User: The target is a Uma2 family endonuclease from Saccharopolyspora: MKPITWPDHLLTLTEYAALPEDRSRHYELQEGVLTGAPRPGTWHQRVAYSMAFELEDVLPDEWEPICGMEVVVEERWPPTVRVPDVAIVPTRLIDQDMQMLSASDLLGVVEVSVPGSRTLDTVTKCSEYATAGIPLYWQVDPEPSVTLTDYRLAGDVYRIAWRGGGRFTSTESVRMCLDLELLGHRRSGGVP

The starting binder is this nanobody, numbered sequentially along its chain: QVQLQESGGGLVQPGGSLRLSCAASGSIFSFIAMGWYRQTPGNQRELVATIESSGSTYYADSLKGRFTISRENAENTVYLQMNSLKPEDTAIYYCKYIGYGSDGEALTYWGQGTQVTVSS

Backbone model:
């Protein structure tokens, strides 16, 4: 499989969806501009899976966490498509075997940062997800020690409900308590 | 690197016309598009019009054919001709320049904005 040629125009959703697979890059679409970053490493993926597992344990039956699914944040041209590490999705949509999710259907998203992505995660995606009306955005920074920022929608912008490390407690929308240091640890296979 | 210089804003009566211009200086590896966005206080920037390197144009649906974007290739300048102006067109108008760098990274540049005010 050959690497894609970078586009010389702004893409439609249809053009984005028709792009060939590229094993070397993780693609997103920002207002019609194709963007790509190296695929995240195993540490990043472990943190993302741990967040999904913790969410699954506490979410009501009508909601499920899904990893690595494309989310249409803005469908009007020029479109925006993001691939959050975790999306909290209505179970009925998962039962329909959707190929892309709509931001308007989501309860929340989780992004786990990679080095150099802080401005994208804290400025651009924060604005995009808030404008799209996603009620909850959790931004997890795994280095140097795991911290979480809890963004909650207030009108068309996010407000920070909590930021820190150590023990995170959520009491609204998603009720849970996390030890953030444990997110990076190997999970047991269910053996007592 | 790209620097953008907007001009042509000002005060105009309803039904009037203005022509905004945006001159780009500098260059990047691959030019994709230039366009205009507008912003009112307390709101997010909204797309007005885009012109791609190919000459293809796109307009926000709400304009109803009142605005025309054009580009002068030799001077790397885009224009927004705004006709039949209404008070709701009052906003700061921002020029946007989009391209790719040599490593394939998306590069976006914004102008400082020019005020358009439509009032009697």
């Amino acid at each position: 499989m050959k690497p894609i040629t970078w586009p010389d125009h702004l893409l439609t959703l249809t053009e984005y969806a028709a792009l060939p697979e590229d094993r070397s890059r993780h693609y997103e679409l920002q207002e019609g501009v194709l963007t790509g970053a190296p695929r995240p490493g195993t540490w990043h993926q472990r943190v993302a899976y741990s967040m999904a597992f913790e969410l699954e344990d506490v979410l009501p039956d009508e909601w499920e966490p899904i990893c690595g699914m494309e989310v249409v944040v803005e469908e009007r041209w020029p479109p925006t498509v993001r691939v959050p590490d975790v999306a909290i999705v209505p179970t009925r949509l998962i039962d329909q075997d959707m190929q892309m999710l709509s931001a308007s259907d989501l309860l929340g998203v989780v992004e786990v940062s990679v080095p150099g992505s802080r401005t994208l995660d804290t400025v651009t995606k924060c604005s995009e997800y808030a404008t799209a009306g996603i009620p909850l955005y959790w931004q997890v920074d795994p280095e140097p020690s795991v911290t979480l920022t809890d963004y909650r929608l207030a009108g068309d912008v996010y407000r920070i409900a909590w930021r820190g490390g150590g023990r995170f407690t959520s009491t609204e929308s998603v009720r849970m308590c996390l030890d953030l240091e444990l997110l990076g640890h190997r999970r047991s296979g269910g053996v007592p | 690197q790209v620097q953008l210089q907007e001009s042509g804003g000002g005060l105009v009566q309803p039904g009037g016309s203005l022509r905004l211009s945006c001159a780009a200086s500098g260059s990047i590896f691959s030019f994709i598009a230039m366009g205009w966005y507008r912003q009112t206080p307390g709101n997010q920037r909204e797309l007005v019009a885009t012109i791609e390197s190919s000459g293809s144009t796109y307009y926000a649906d709400s304009l109803k054919g009142r605005f025309t974007i054009s580009r002068e290739n030799a001077e790397n300048t885009v224009y927004l001709q705004m006709n039949s102006l209404k008070p709701e067109d009052t906003a700061i108008y921002y020029c946007k320049y989009i391209g790719y760098g040599s490593d394939g990274e998306a590069l976006t540049y914004w102008g400082q904005g020019t005020q358009v005010t439509v009032s009697s």

All structures and binding effects discussed here are predicted, not measured.

The first round is Ile98→Phe in the binder's CDR3, where isoleucine rests against the target's Leu10. Tell me plainly whether it helps or harms binding.

Expert: It helps greatly in the prediction, and becomes the baseline. Phe98 keeps the target's Leu10 and also reaches its Val33 and Pro78, so the ring probably fills a hydrophobic patch more completely. The binder's Thr50 also switches from packing against target Trp77 to hydrogen bonding with it.

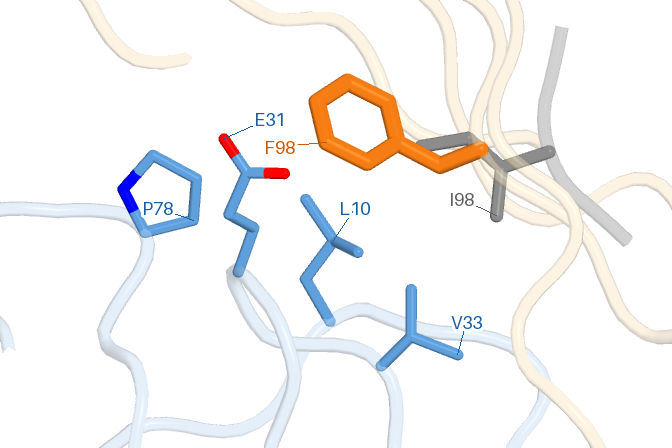
Ile98→Phe beside target Leu10, Glu31, Val33 and Pro78, with the old side chain gray, the new one orange and target residues blue. Throughout, dashed lines are the polar contacts of just the one model drawn; the description keeps to bonds found in a majority of the models.

User: Ala106 in CDR3 touches the target's Gln30 and Val33. Does Ala106→Trp favour binding or disfavour it?

Expert: It is predicted to disfavour it strongly. The binder can no longer be placed reliably on the target, perhaps because an indole cannot fit where a methyl group sat.

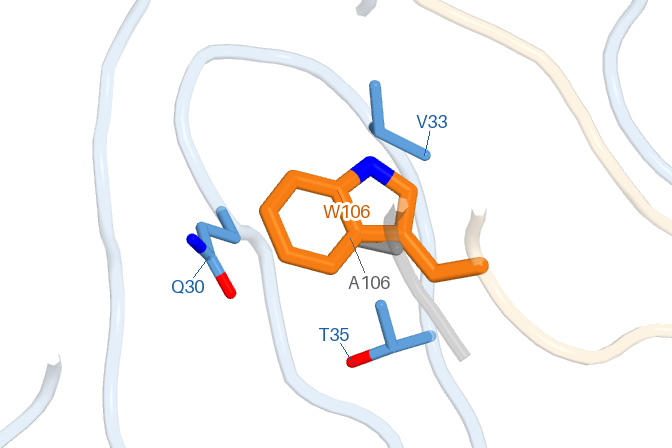
Ala106→Trp with target Gln30, Val33 and Thr35.

User: Suppose someone swaps in Phe98→Tyr, where the binder's ring meets target Leu10, Val33 and Pro78. Would that be an upgrade?

Expert: No, the prediction is more of a wash, so Phe98 stays. Tyrosine keeps those contacts and adds the target's Glu31. The ring seems to do the work, with the hydroxyl merely tolerated.

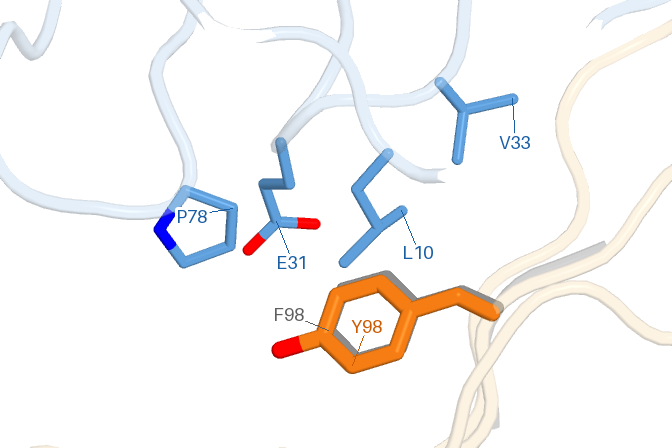
Phe98→Tyr among target Leu10, Glu31, Val33 and Pro78.

User: Gly99 in CDR3 only grazes the target's Val33. With Gly99→Arg, is binding tightened or loosened?

Expert: Loosened sharply, by the look of the model. No dependable binding arrangement emerges, so contacts cannot explain it, though a long, charged side chain may be hard to accommodate here.

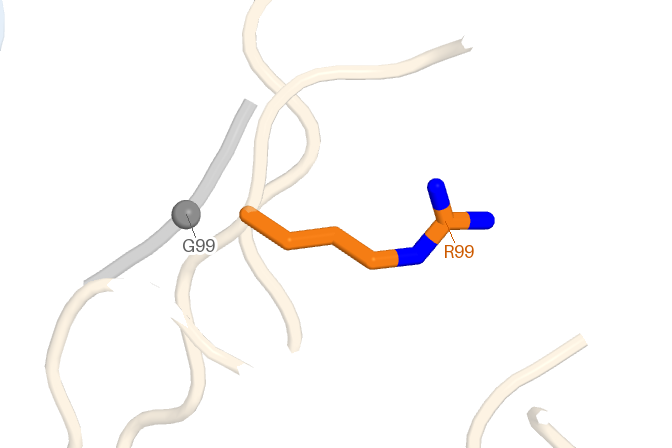
Gly99→Arg, with no target residue near enough to show.

User: Asp103, also in CDR3, brushes the target's Gly36. Should I expect Asp103→Thr to leave binding intact, or change it?

Expert: Expect it to leave binding about intact, and the baseline stands. Threonine has no consistent contact with the target, which suggests that this side chain contributes little.

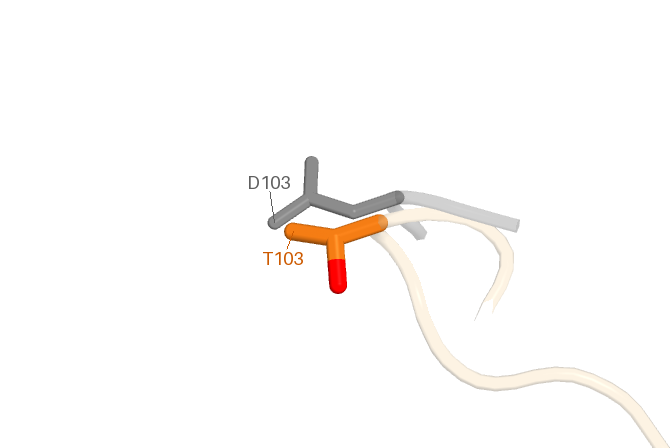
Asp103→Thr, with no target residue within drawing distance.

User: This round combines Ala33→Ile/Tyr100→Trp/Thr108→Ile. Ala33 in CDR1 touches target Leu10. In CDR3, Tyr100 lies against target Trp6, Pro7, Val33 and Leu34, hydrogen bonding to the Leu34 backbone, while Thr108 skims target Gln30. Does the set help or harm?

Expert: It harms predicted binding badly, leaving no trustworthy model of the complex. Enlarging residues already in contact could crowd the interface, but no single substitution can be blamed.

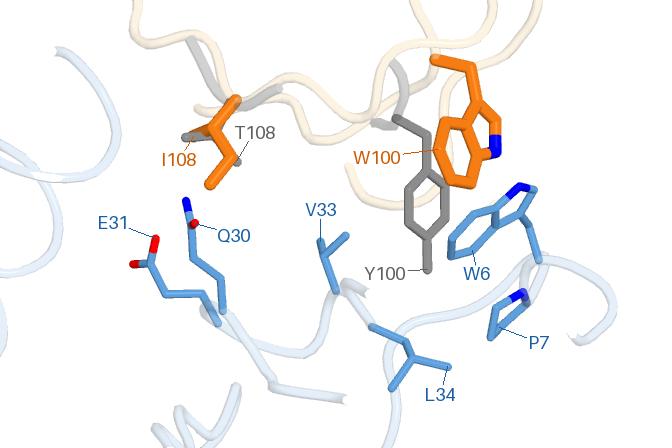
Tyr100→Trp/Thr108→Ile laid onto the earlier design's pose, with target Trp6, Pro7, Gln30, Glu31, Val33 and Leu34.

User: Glu52 in CDR2 sits against the target's His9 and hydrogen bonds to its Leu10 backbone. Does Glu52→Asn favour binding or disfavour it?

Expert: It favours it in the prediction, and joins Phe98 in the baseline. Asn52 keeps both interactions, and the binder's Thr50 now touches target Leu10. A shorter, neutral amide may suit this close approach to the backbone better than a carboxylate.

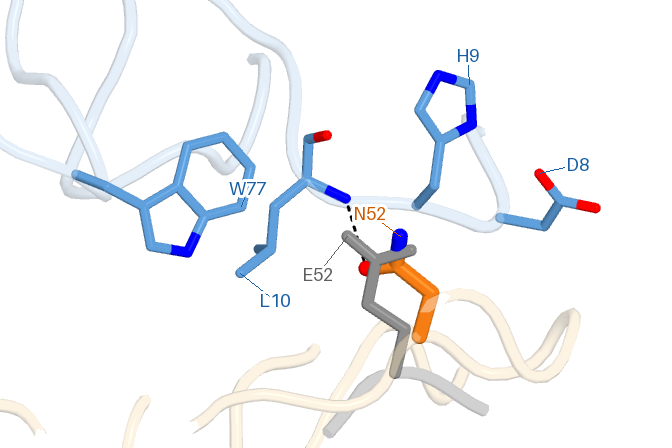
Glu52→Asn with target Asp8, His9, Leu10 and Trp77.

User: Tyr58 in CDR2 leans on the target's Trp77. Would swapping in Tyr58→Trp be an upgrade?

Expert: No, a predicted downgrade. Trp58 still meets Trp77, but the binder's Thr50 loses its hydrogen bond to that residue and its contact with target Leu10. The larger ring seems to disturb its neighbours.

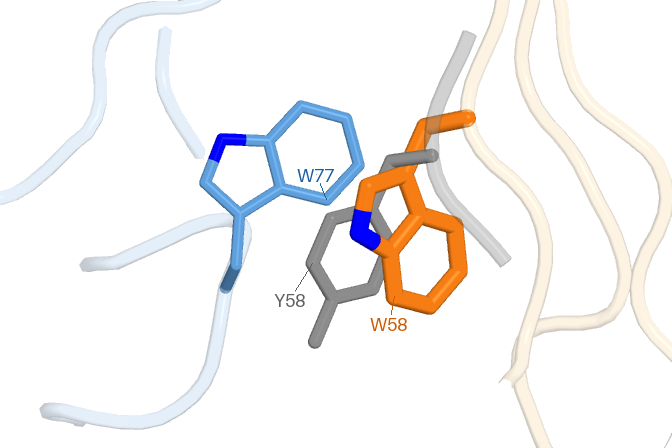
Tyr58→Trp beside target Trp77.

User: The binder's Thr50 touches target Leu10 and hydrogen bonds to Trp77, its Asn52 engages target His9 and the Leu10 backbone, and its Phe98 covers target Leu10, Val33 and Pro78. With Thr50→Met/Asn52→His/Phe98→Met, is binding tightened or loosened?

Expert: Loosened a great deal, as modelled. Met50 hardly reaches target Leu10, His52 lies against target Asp8, His9 and Leu10, and Met98 keeps only target Val33. The hydrogen bonds from positions 50 and 52 disappear, and the binder's Ile32 loses Leu10. These losses probably add up, though their shares cannot be separated.

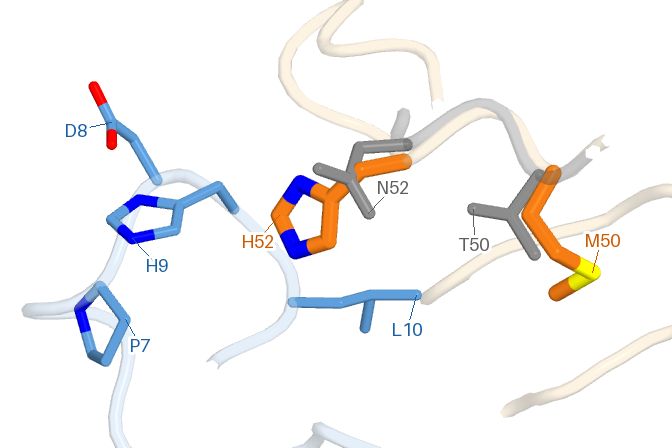
Asn52→His/Thr50→Met with target Pro7, Asp8, His9 and Leu10, the old binder laid onto the new pose.

User: Ser53 in CDR2 hydrogen bonds to the backbone of target Asp8. Should I expect Ser53→Arg to leave binding intact, or change it?

Expert: Predicted binding stays roughly intact, and serine is retained. Arginine rests against Asp8 without the backbone bond, so either that bond matters little or the new packing offsets its loss.

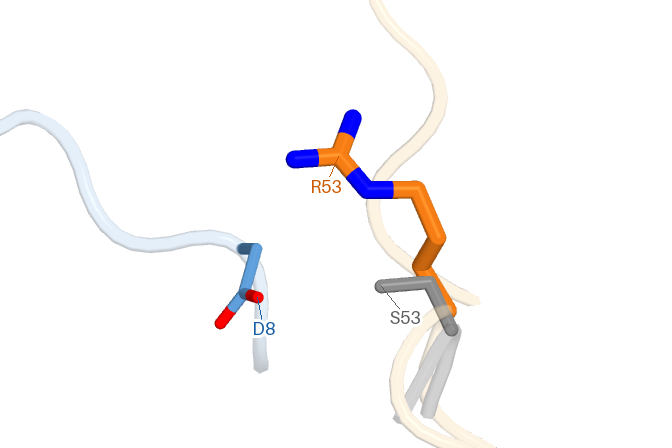
Ser53→Arg beside target Asp8.

User: Its CDR2 neighbour Ser54 makes only glancing contact with target Asp8. Tell me plainly whether Ser54→Phe helps or harms.

Expert: It harms computed binding. The ring settles against Asp8, but target Leu10 loses both its contact with the binder's Thr50 and its backbone hydrogen bond with Asn52. A bulky, oily group is probably a poor partner for this acidic spot and may displace CDR2.

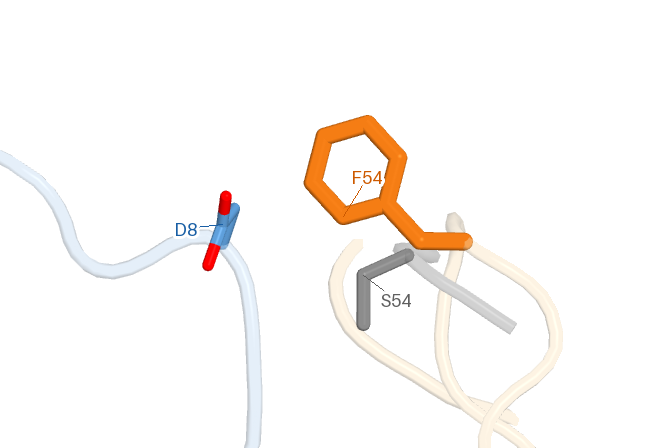
Ser54→Phe beside target Asp8.

User: The binder's Ser54, Gly99 and Thr108 lightly touch the target's Asp8, Val33 and Glu31, respectively. Does Ser54→Asn/Gly99→Asn/Thr108→Leu favour binding or disfavour it?

Expert: It favours it, according to the prediction, and all three enter the baseline. Asn54 grazes target Asp8 and His9, Asn99 grazes target Val33, and Leu108 fits against target Gln30 and Glu31. The binder's Gly104 gains a backbone-to-backbone hydrogen bond with target Gly36, its Tyr100 moves its hydrogen bond from the target's Leu34 backbone to that of Pro7, and its Thr50 loses target Leu10. Added packing and a resettled CDR3 may explain the gain, but no substitution earns the credit alone.

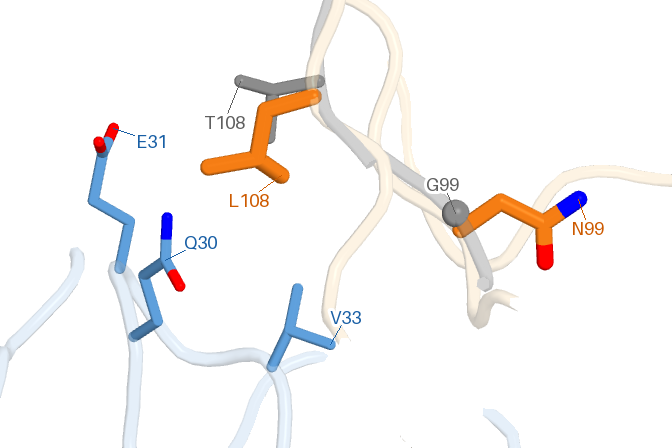
Thr108→Leu/Gly99→Asn with target Gln30, Glu31 and Val33.

User: The binder's Asn54 now just reaches target Asp8 and His9. With Asn54→Tyr, is binding tightened or loosened?

Expert: Loosened severely, going by the prediction. Tyrosine presses against Asp8 and no longer reaches His9. That modest contact change hardly explains so large a loss, but it echoes phenylalanine: aromatic bulk seems unwelcome here.

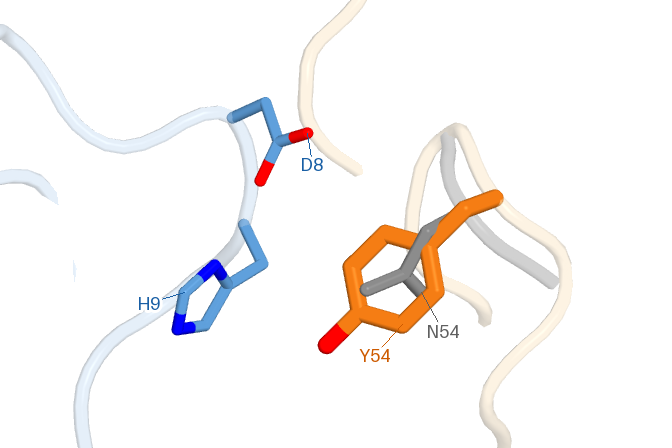
Asn54→Tyr with target Asp8 and His9.

User: Ile32 in CDR1 contacts target His9. In CDR3, Phe98 covers target Leu10, Val33 and Pro78, and Leu108 meets target Gln30 and Glu31. Suppose someone swaps in Ile32→Leu/Phe98→Thr/Leu108→Thr. Is that an upgrade?

Expert: No, a large predicted downgrade, with no reliable placement of the binder. Losing the aromatic ring is a plausible cause, although this round does not isolate it.

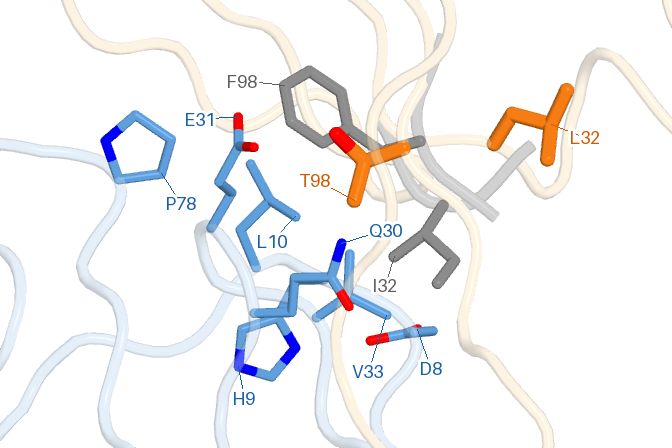
Ile32→Leu/Phe98→Thr laid onto the earlier design's pose, with target Asp8, His9, Leu10, Gln30, Glu31, Val33 and Pro78.

User: The binder's Ser53 still hydrogen bonds to the target's Asp8 backbone. Should I expect Ser53→Thr to change binding, or leave it intact?

Expert: Expect it to stay essentially intact, with the baseline unchanged. Threonine only brushes Asp8 and lacks the bond. Together with the arginine result, that suggests the bond is dispensable.

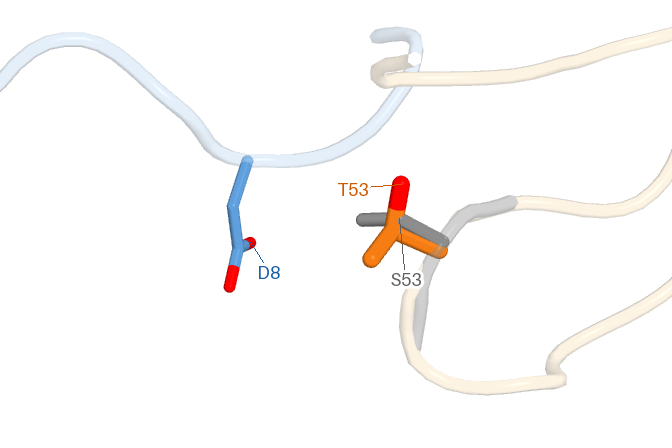
Ser53→Thr beside target Asp8.

User: Phe98→Ile restores the binder's starting residue where the ring touches target Leu10, Val33 and Pro78. Does it help or harm?

Expert: It harms modelled binding greatly. Isoleucine reaches only Leu10. The binder's Leu108 also comes away from target Gln30 and Glu31, and its Tyr100 hydrogen bond returns from target Pro7 to Leu34. The ring appears both to cover the hydrophobic patch and to help position the rest of CDR3.

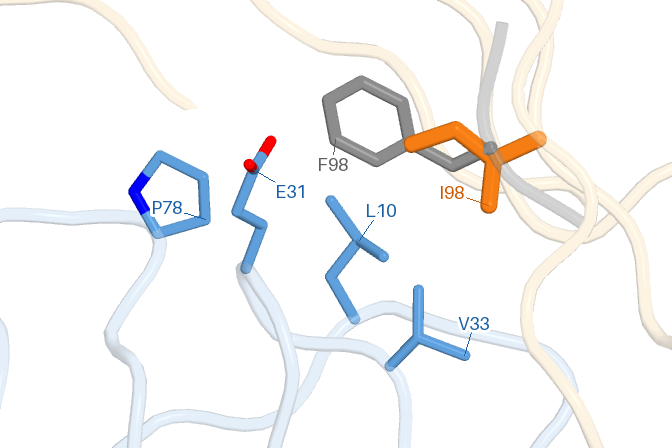
Phe98→Ile among target Leu10, Glu31, Val33 and Pro78.

User: The binder's Tyr58 rests on target Trp77, its Gly104 shares a backbone hydrogen bond with target Gly36, and its Ala106 touches target Gln30 and Val33. Does Tyr58→Met/Gly104→Pro/Ala106→Met favour binding or disfavour it?

Expert: It strongly disfavours it in the prediction. Met58 keeps Trp77, but Met106 has no stable partner, Pro104 meets target Leu120 instead of Gly36, and the binder's Glu105 meets target Thr119. Proline restricts the backbone and lacks an amide hydrogen, so it may redirect the loop, though the other substitutions could contribute.

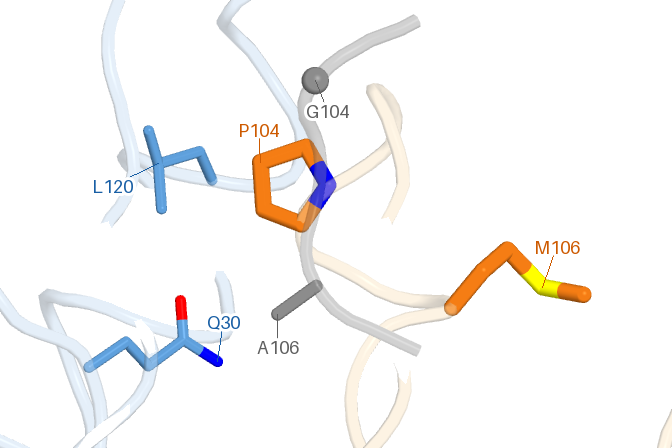
Gly104→Pro/Ala106→Met with target Gln30 and Leu120, the old binder laid onto the new pose.

User: Which design comes out best overall?

Expert: The one carrying Glu52→Asn/Ser54→Asn/Ile98→Phe/Gly99→Asn/Thr108→Leu, which has a confidently modelled interface and is predicted to bind far better than the start.

Its sequence is: QVQLQESGGGLVQPGGSLRLSCAASGSIFSFIAMGWYRQTPGNQRELVATINSNGSTYYADSLKGRFTISRENAENTVYLQMNSLKPEDTAIYYCKYFNYGSDGEALLYWGQGTQVTVSS

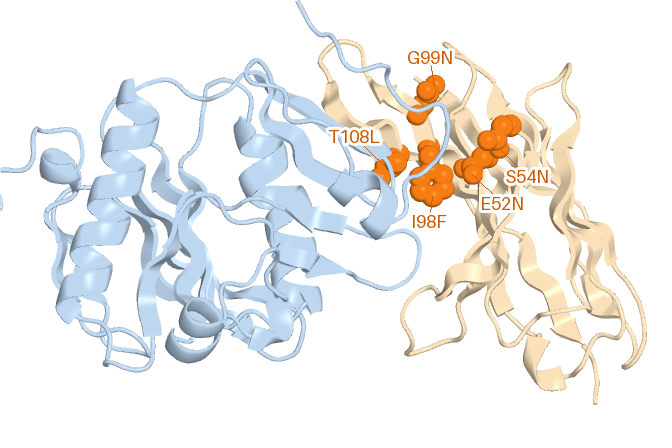
The whole final complex, with the target pale blue, the binder pale orange and side chains that differ from the start as orange spheres.

User: What does this target want from a binder?

Expert: The predictions most clearly favour an aromatic ring, phenylalanine or tyrosine, at binder position 98, spanning target Leu10, Val33 and Pro78. They also prefer asparagine to glutamate at 52, beside target His9 and the Leu10 backbone. The binder's Asn54, Asn99 and Leu108 are favoured as a group.

Around these, the best model sets the binder's Ile32 and Ala33 against target His9 and Leu10, and its Leu47, Thr50 and Tyr58 around target Trp77. In CDR3, Lys96 forms a salt bridge with target Glu31, Tyr100 covers target Trp6, Pro7 and Val33, Gly104 bonds to the target backbone, and little Ala106 sits against target Gln30 and Val33. Binder positions 53 and 103 tolerate the substitutions tried.

The predictions argue against losing the ring at 98, and against aromatics at 54, tryptophan at 58 or 106, and arginine at 99. They reward added bulk over the target's hydrophobic patch, while favouring compact polar side chains at 52 and 54 and a small one at 106.